Student: A tryptophan stands out at this site, on a helix of shikimate kinase from Cerasibacillus.

The target is: MTIVYLVGFMGSGKSTIAKRLSQLWNETYADTDQEIERMYEKKIPDIFIEQGESAFRDYESKVLKNLNEPIIATGGGIVERKENIEWMKQNGTIIYLYASFHEISKRLKDDMNRPLWGHSLEKRKILYKKRQAMYEACADITVDTDEKDVETVIQDIMECLNKSCMYLASYREVIIKSKER

The starting 69-residue minibinder is: MNEAEKELMEIVKELLEVAEAQGLTDDPDYQELKALYERVKAEGIISPYVMVQGIHLAKKLHKKVKARQ

Tutor: The structures and all effects on binding are predicted, not measured. The starting design has no reliable placement on the target. Each trial mutates the baseline, the best design so far.

Student: Would E17L, in the binder's first helix, make binding worse or better?

Tutor: Neither, by prediction. With charged Glu17 or nonpolar leucine, the binder finds no dependable position, so there are no contacts to interpret. Glu17 stays.

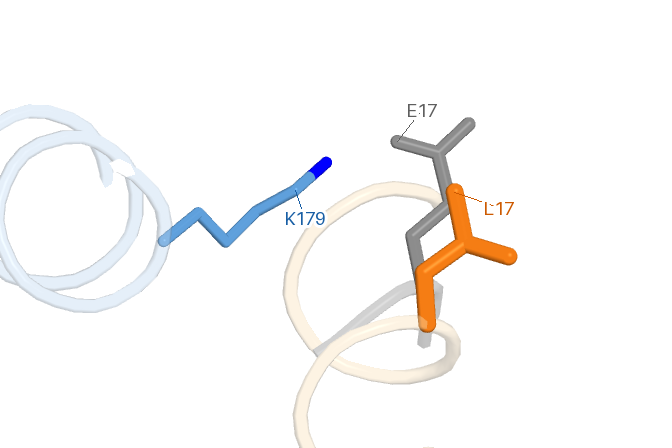
E17L near target Lys179, with the old side chain gray, the new one orange and target residues blue. Throughout, dashed lines are the polar contacts of just the one model drawn; the description keeps to bonds found in a majority of the models.

Student: With H62Y, in the third helix, would the binder lose grip?

Tutor: No, its predicted grip tightens. The placement is uncertain with His62, whereas Tyr62 rests against the target's Tyr171 and Val174. The larger aromatic ring probably helps anchor the binder on that nonpolar surface. H62Y joins the baseline.

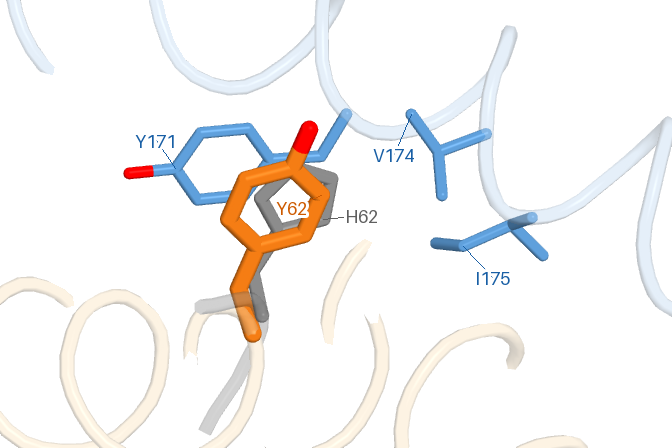
H62Y with target Tyr171, Val174 and Ile175.

Student: After Q69E, at the binder's tail, does binding go down?

Tutor: No, it is predicted to stay level. Gln69 hydrogen-bonds to the target's Ser178 and Val174 backbone. Glutamate, lacking the amide donor, keeps only the serine bond. The backbone bond seems dispensable, and Gln69 remains.

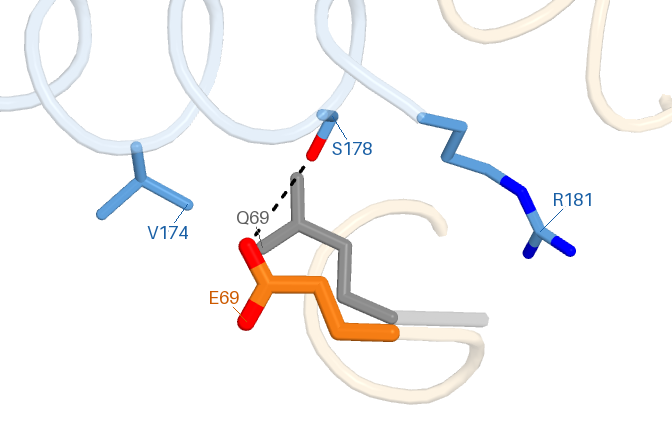
Q69E with target Val174, Ser178 and Arg181.

Student: Can K60Y out-bind the baseline?

Tutor: No, it is predicted to fall short. Lys60, in the third helix, hydrogen-bonds to the backbone of target Gln90. With tyrosine, the whole placement becomes uncertain. A stiff ring may not fit where flexible lysine reaches, so Lys60 stays.

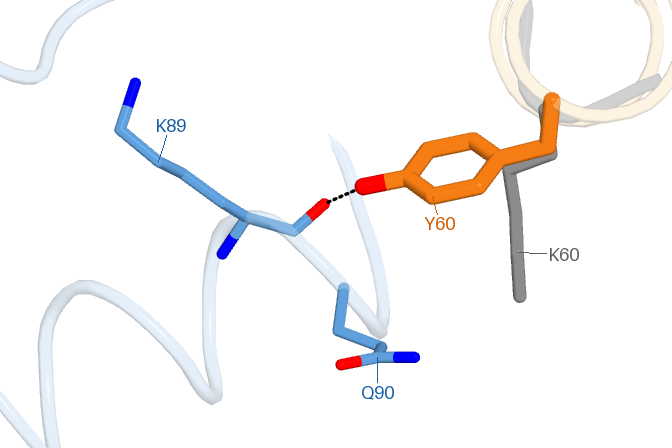
K60Y with target Lys89 and Gln90.

Student: Is Q22S favourable?

Tutor: The prediction is neutral. Gln22, in the first helix, only grazes target Ser178, and the shorter serine makes no lasting contact. The binder's Gln69 also loses its backbone bond, at no evident cost. The baseline stands.

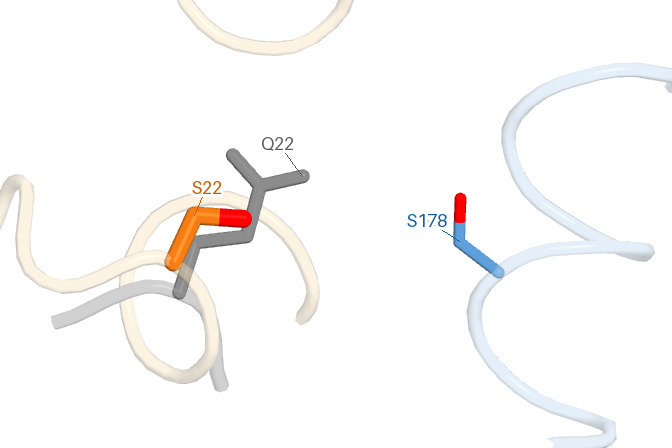
Q22S with target Ser178.

Student: Does binding get worse or better with M51F?

Tutor: Most likely neither, as modelled. Met51, in the third helix, lies against target Cys165. Phenylalanine keeps that contact and adds Asn162, while the binder's Gln69 loses its backbone bond. Either hydrophobic side chain seems adequate, and Met51 stays.

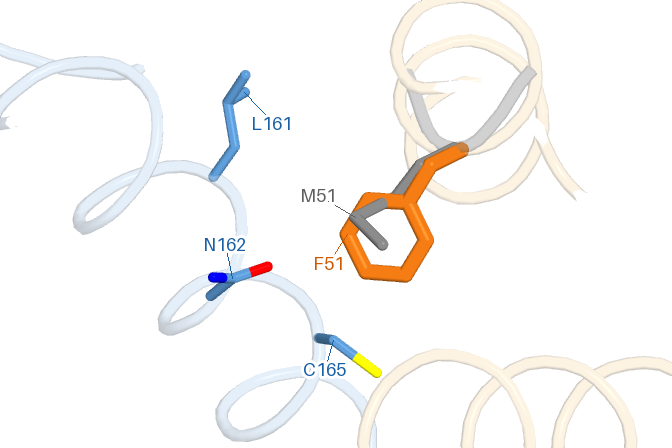
M51F with target Leu161, Asn162 and Cys165.

Student: Would A4Q make this a worse binder or a better one?

Tutor: Neither, computationally. Early in the first helix, Ala4 touches target Asn162, while the longer glutamine meets Met166 instead. Trading neighbours brings no apparent gain, so Ala4 remains.

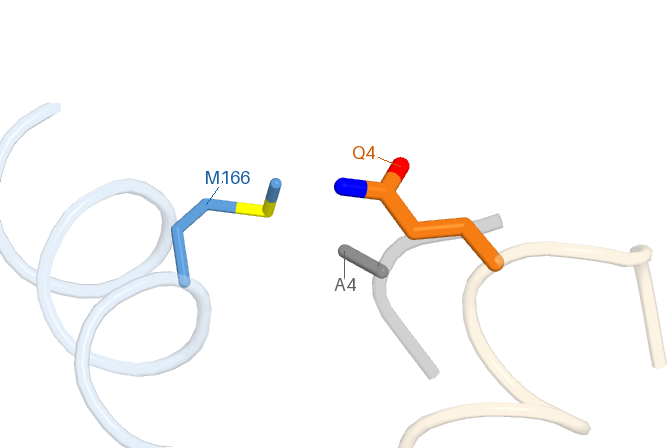
A4Q with target Met166, the old binder superimposed on the new pose.

Student: Would P48G loosen the grip?

Tutor: No, the predicted grip tightens greatly. Pro48, in the third helix, presses against the target's Trp25 and Met158. Glycine only brushes those residues and Leu161, and the binder's Lys59 loses contact with target Tyr171. Thinner contacts do not explain the gain. Perhaps removing proline's rigid ring lets the helix settle better. P48G is carried forward.

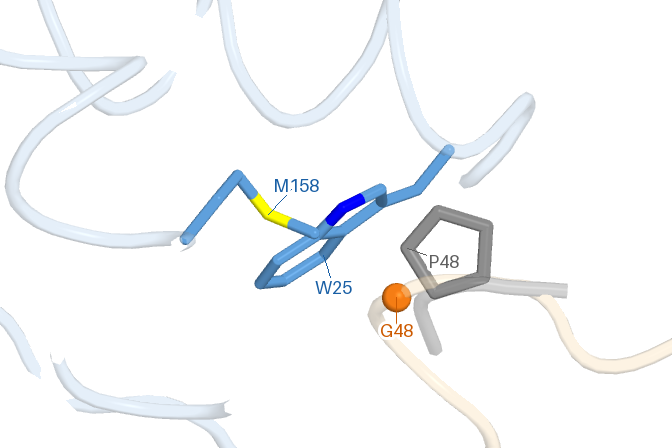
P48G with target Trp25 and Met158.

Student: After Q53E, does binding drop?

Tutor: Yes, it is predicted to drop. Both side chains sit against target Thr2 from the third helix, so the contacts offer no explanation. Glutamate has nearly the same shape, suggesting that its charge is unwelcome here. Gln53 stays.

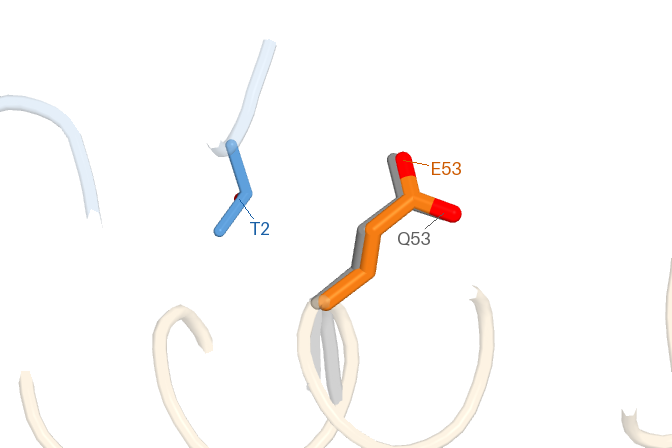
Q53E with target Thr2.

Student: Can L15V beat the baseline?

Tutor: No, they tie in the prediction. Leucine and the smaller valine both reach target Ile175 from the first helix, and the binder's Lys59 regains Tyr171. Either aliphatic side chain appears sufficient, so Leu15 remains.

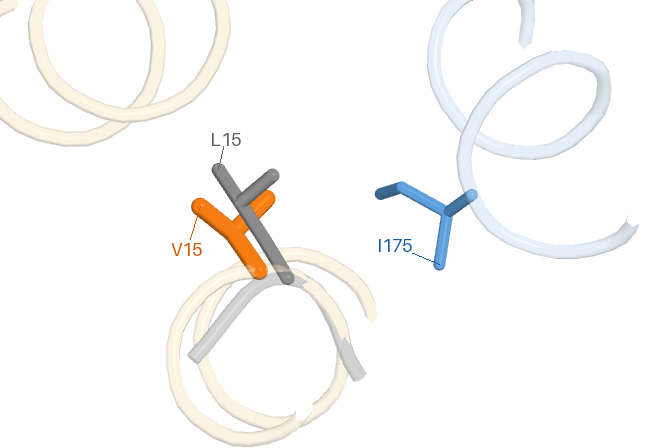
L15V with target Ile175.

Student: Is I11H a favourable mutation?

Tutor: No, it is predicted to be strongly unfavourable. Ile11, in the first helix, nestles against the target's Leu168 and Ala169. With histidine, the binder has no reliable placement. A flat, polar ring probably suits this hydrophobic patch poorly. Ile11 stays.

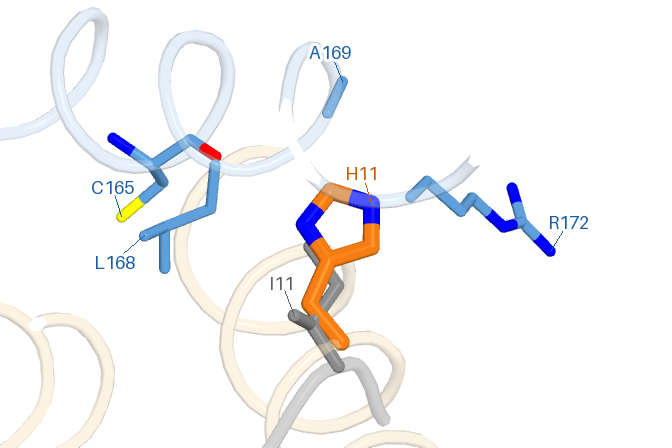
I11H with target Cys165, Leu168, Ala169 and Arg172.

Student: Does Y62M make binding worse or better?

Tutor: Worse, most likely, in the prediction. Tyr62 covers the target's Tyr171 and Val174. Methionine keeps Tyr171 but exchanges Val174 for Leu168. Since both histidine and methionine fare worse, I infer that a broad ring matters, beyond aromaticity or greasiness alone. Tyr62 is retained.

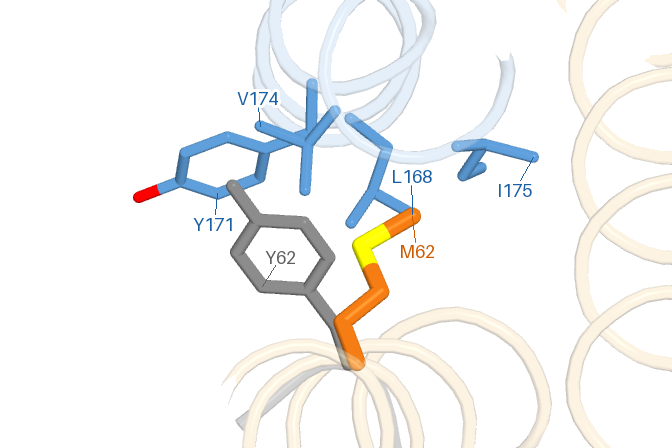
Y62M with target Leu168, Tyr171, Val174 and Ile175.

Student: Would E7D weaken binding or strengthen it?

Tutor: Weaken it, as computed. Glu7, in the first helix, lies against target Met166 and forms a salt bridge with Arg172. Aspartate holds neither contact. It has the same charge but, one carbon shorter, apparently lacks the reach. The baseline is unchanged.

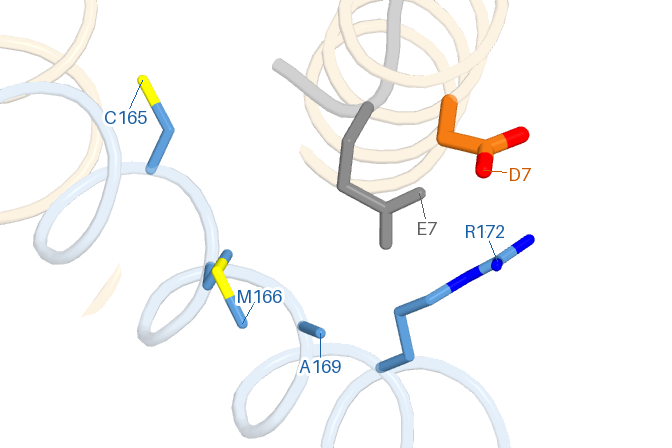
E7D with target Cys165, Met166, Ala169 and Arg172.

Student: And would E7V lose grip?

Tutor: No, the modelled grip becomes much tighter. Valine gives up the salt bridge but keeps target Met166 and adds Ala169. Elsewhere on the binder, Glu10 now pairs with target Arg172, Glu3 meets Met166, and Ile11 reaches Tyr171. Valine probably fills a small nonpolar space while a neighbour takes over the charge pairing. E7V enters the baseline.

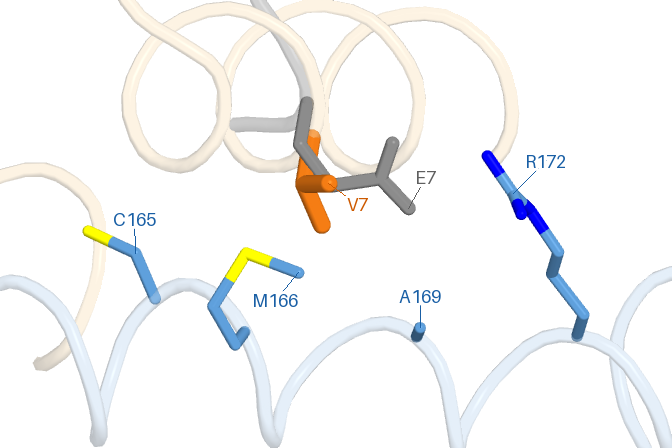
E7V with target Cys165, Met166, Ala169 and Arg172.

Student: After E17D, does binding fall?

Tutor: No, predicted binding holds level. The binder's Glu17 now has a salt bridge with target Lys179, while the shorter aspartate has no stable partner. That bridge seems to contribute little, perhaps because water competes for it. Glu17 stays.

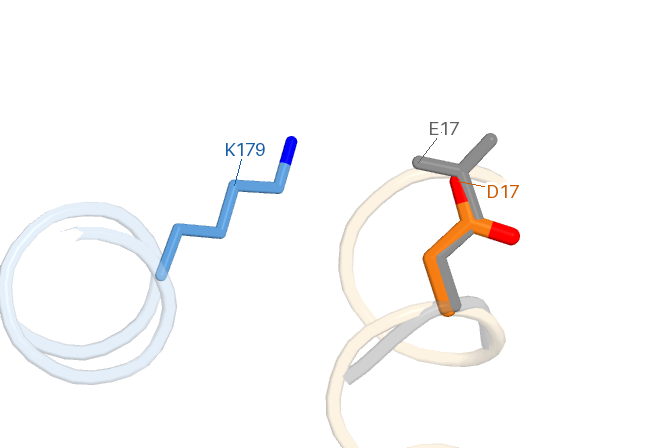
E17D with target Lys179.

Student: Can V7A outdo the baseline?

Tutor: No, it falls short in the prediction. Val7 contacts the target's Met166 and Ala169, but alanine merely skims Met166. The binder's Ile11, Met51 and Lys66 lose target Ala169, Cys165 and Val174, respectively. Ile11 gains Ile175 and Gln69 bonds to the Val174 backbone, without making up the difference. A methyl group probably underfills the space, so Val7 remains.

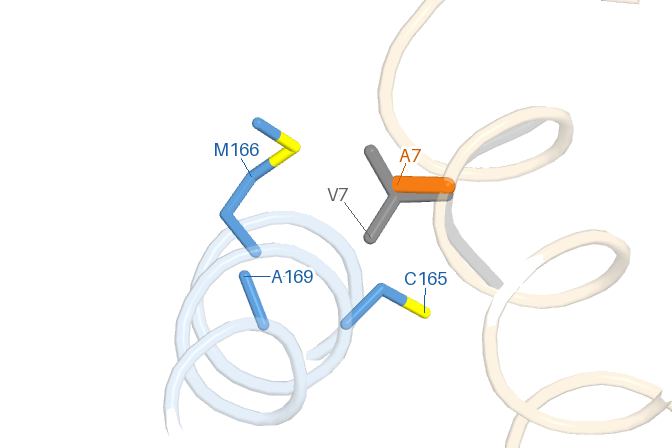
V7A with target Cys165, Met166 and Ala169.

Student: Is K66E favourable?

Tutor: It is predicted to be neutral. Late in the third helix, lysine and glutamate both lean on target Val174, presumably through their carbon chains, which would explain why reversing the charge matters little. The binder's Gln69 gains contact with Val174 and Ser178, including the backbone bond, without benefit. Lys66 stays.

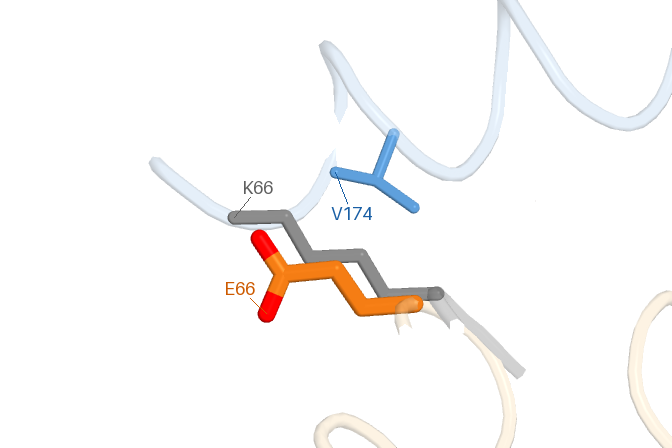
K66E with target Val174.

Student: Does binding get worse or better with V7Y?

Tutor: Most likely far worse, as modelled. Tyrosine touches target Met166 and Ala169, just as valine does. However, the binder's Glu3 and Ala4 lose Met166, and Ile11 loses Ala169, though Gln69 gains its backbone bond. The bulky ring probably props the first helix away from the target. Val7 is kept.

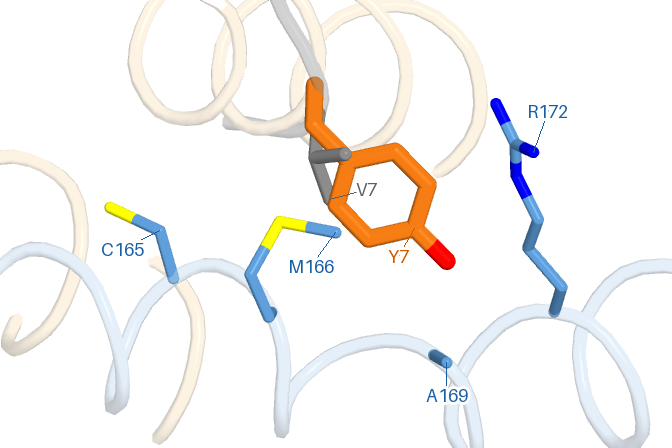
V7Y with target Cys165, Met166, Ala169 and Arg172.

Student: Which design is best overall?

Tutor: The one carrying E7V+P48G+H62Y. It has a confidently modelled interface and is predicted to bind far better than the start.

Its sequence is: MNEAEKVLMEIVKELLEVAEAQGLTDDPDYQELKALYERVKAEGIISGYVMVQGIHLAKKLYKKVKARQ

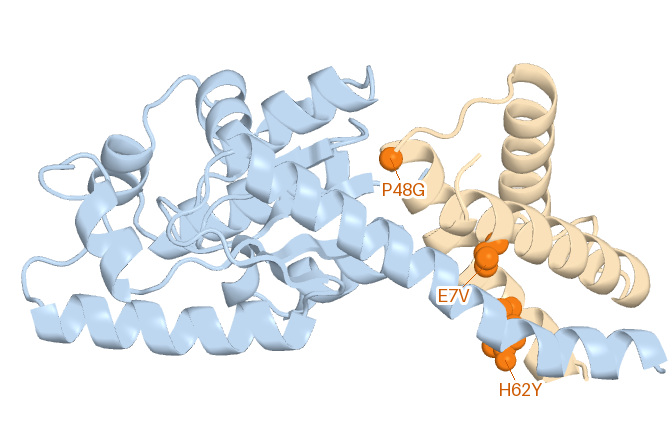
The final complex, with the target pale blue, the binder pale orange and side chains that differ from the start as orange spheres.

Student: What does this target want from a binder?

Tutor: The predictions favor nonpolar side chains from the binder's first and third helices along the target's helical stretch from Leu161 to Ile175. Position 7 does best with compact, branched valine against target Met166 and Ala169, position 11 with isoleucine against Leu168 and Ala169, and position 62 with tyrosine against Tyr171 and Val174. Position 48, beside target Trp25, prefers glycine to proline. Neutral glutamine at 53 and lysine at 60 are worth keeping.

The binder's Glu10 pairs with target Arg172, and its Tyr49, Val52 and His56 cover the region around target Thr2, Val4 and Gly92, but no trial tests them. Binder positions 4, 15, 17, 22, 51, 66 and 69 tolerate the substitutions tried.

The predictions argue against an acidic, tiny or bulky residue at 7, histidine at 11, histidine or methionine at 62, glutamate at 53 and tyrosine at 60.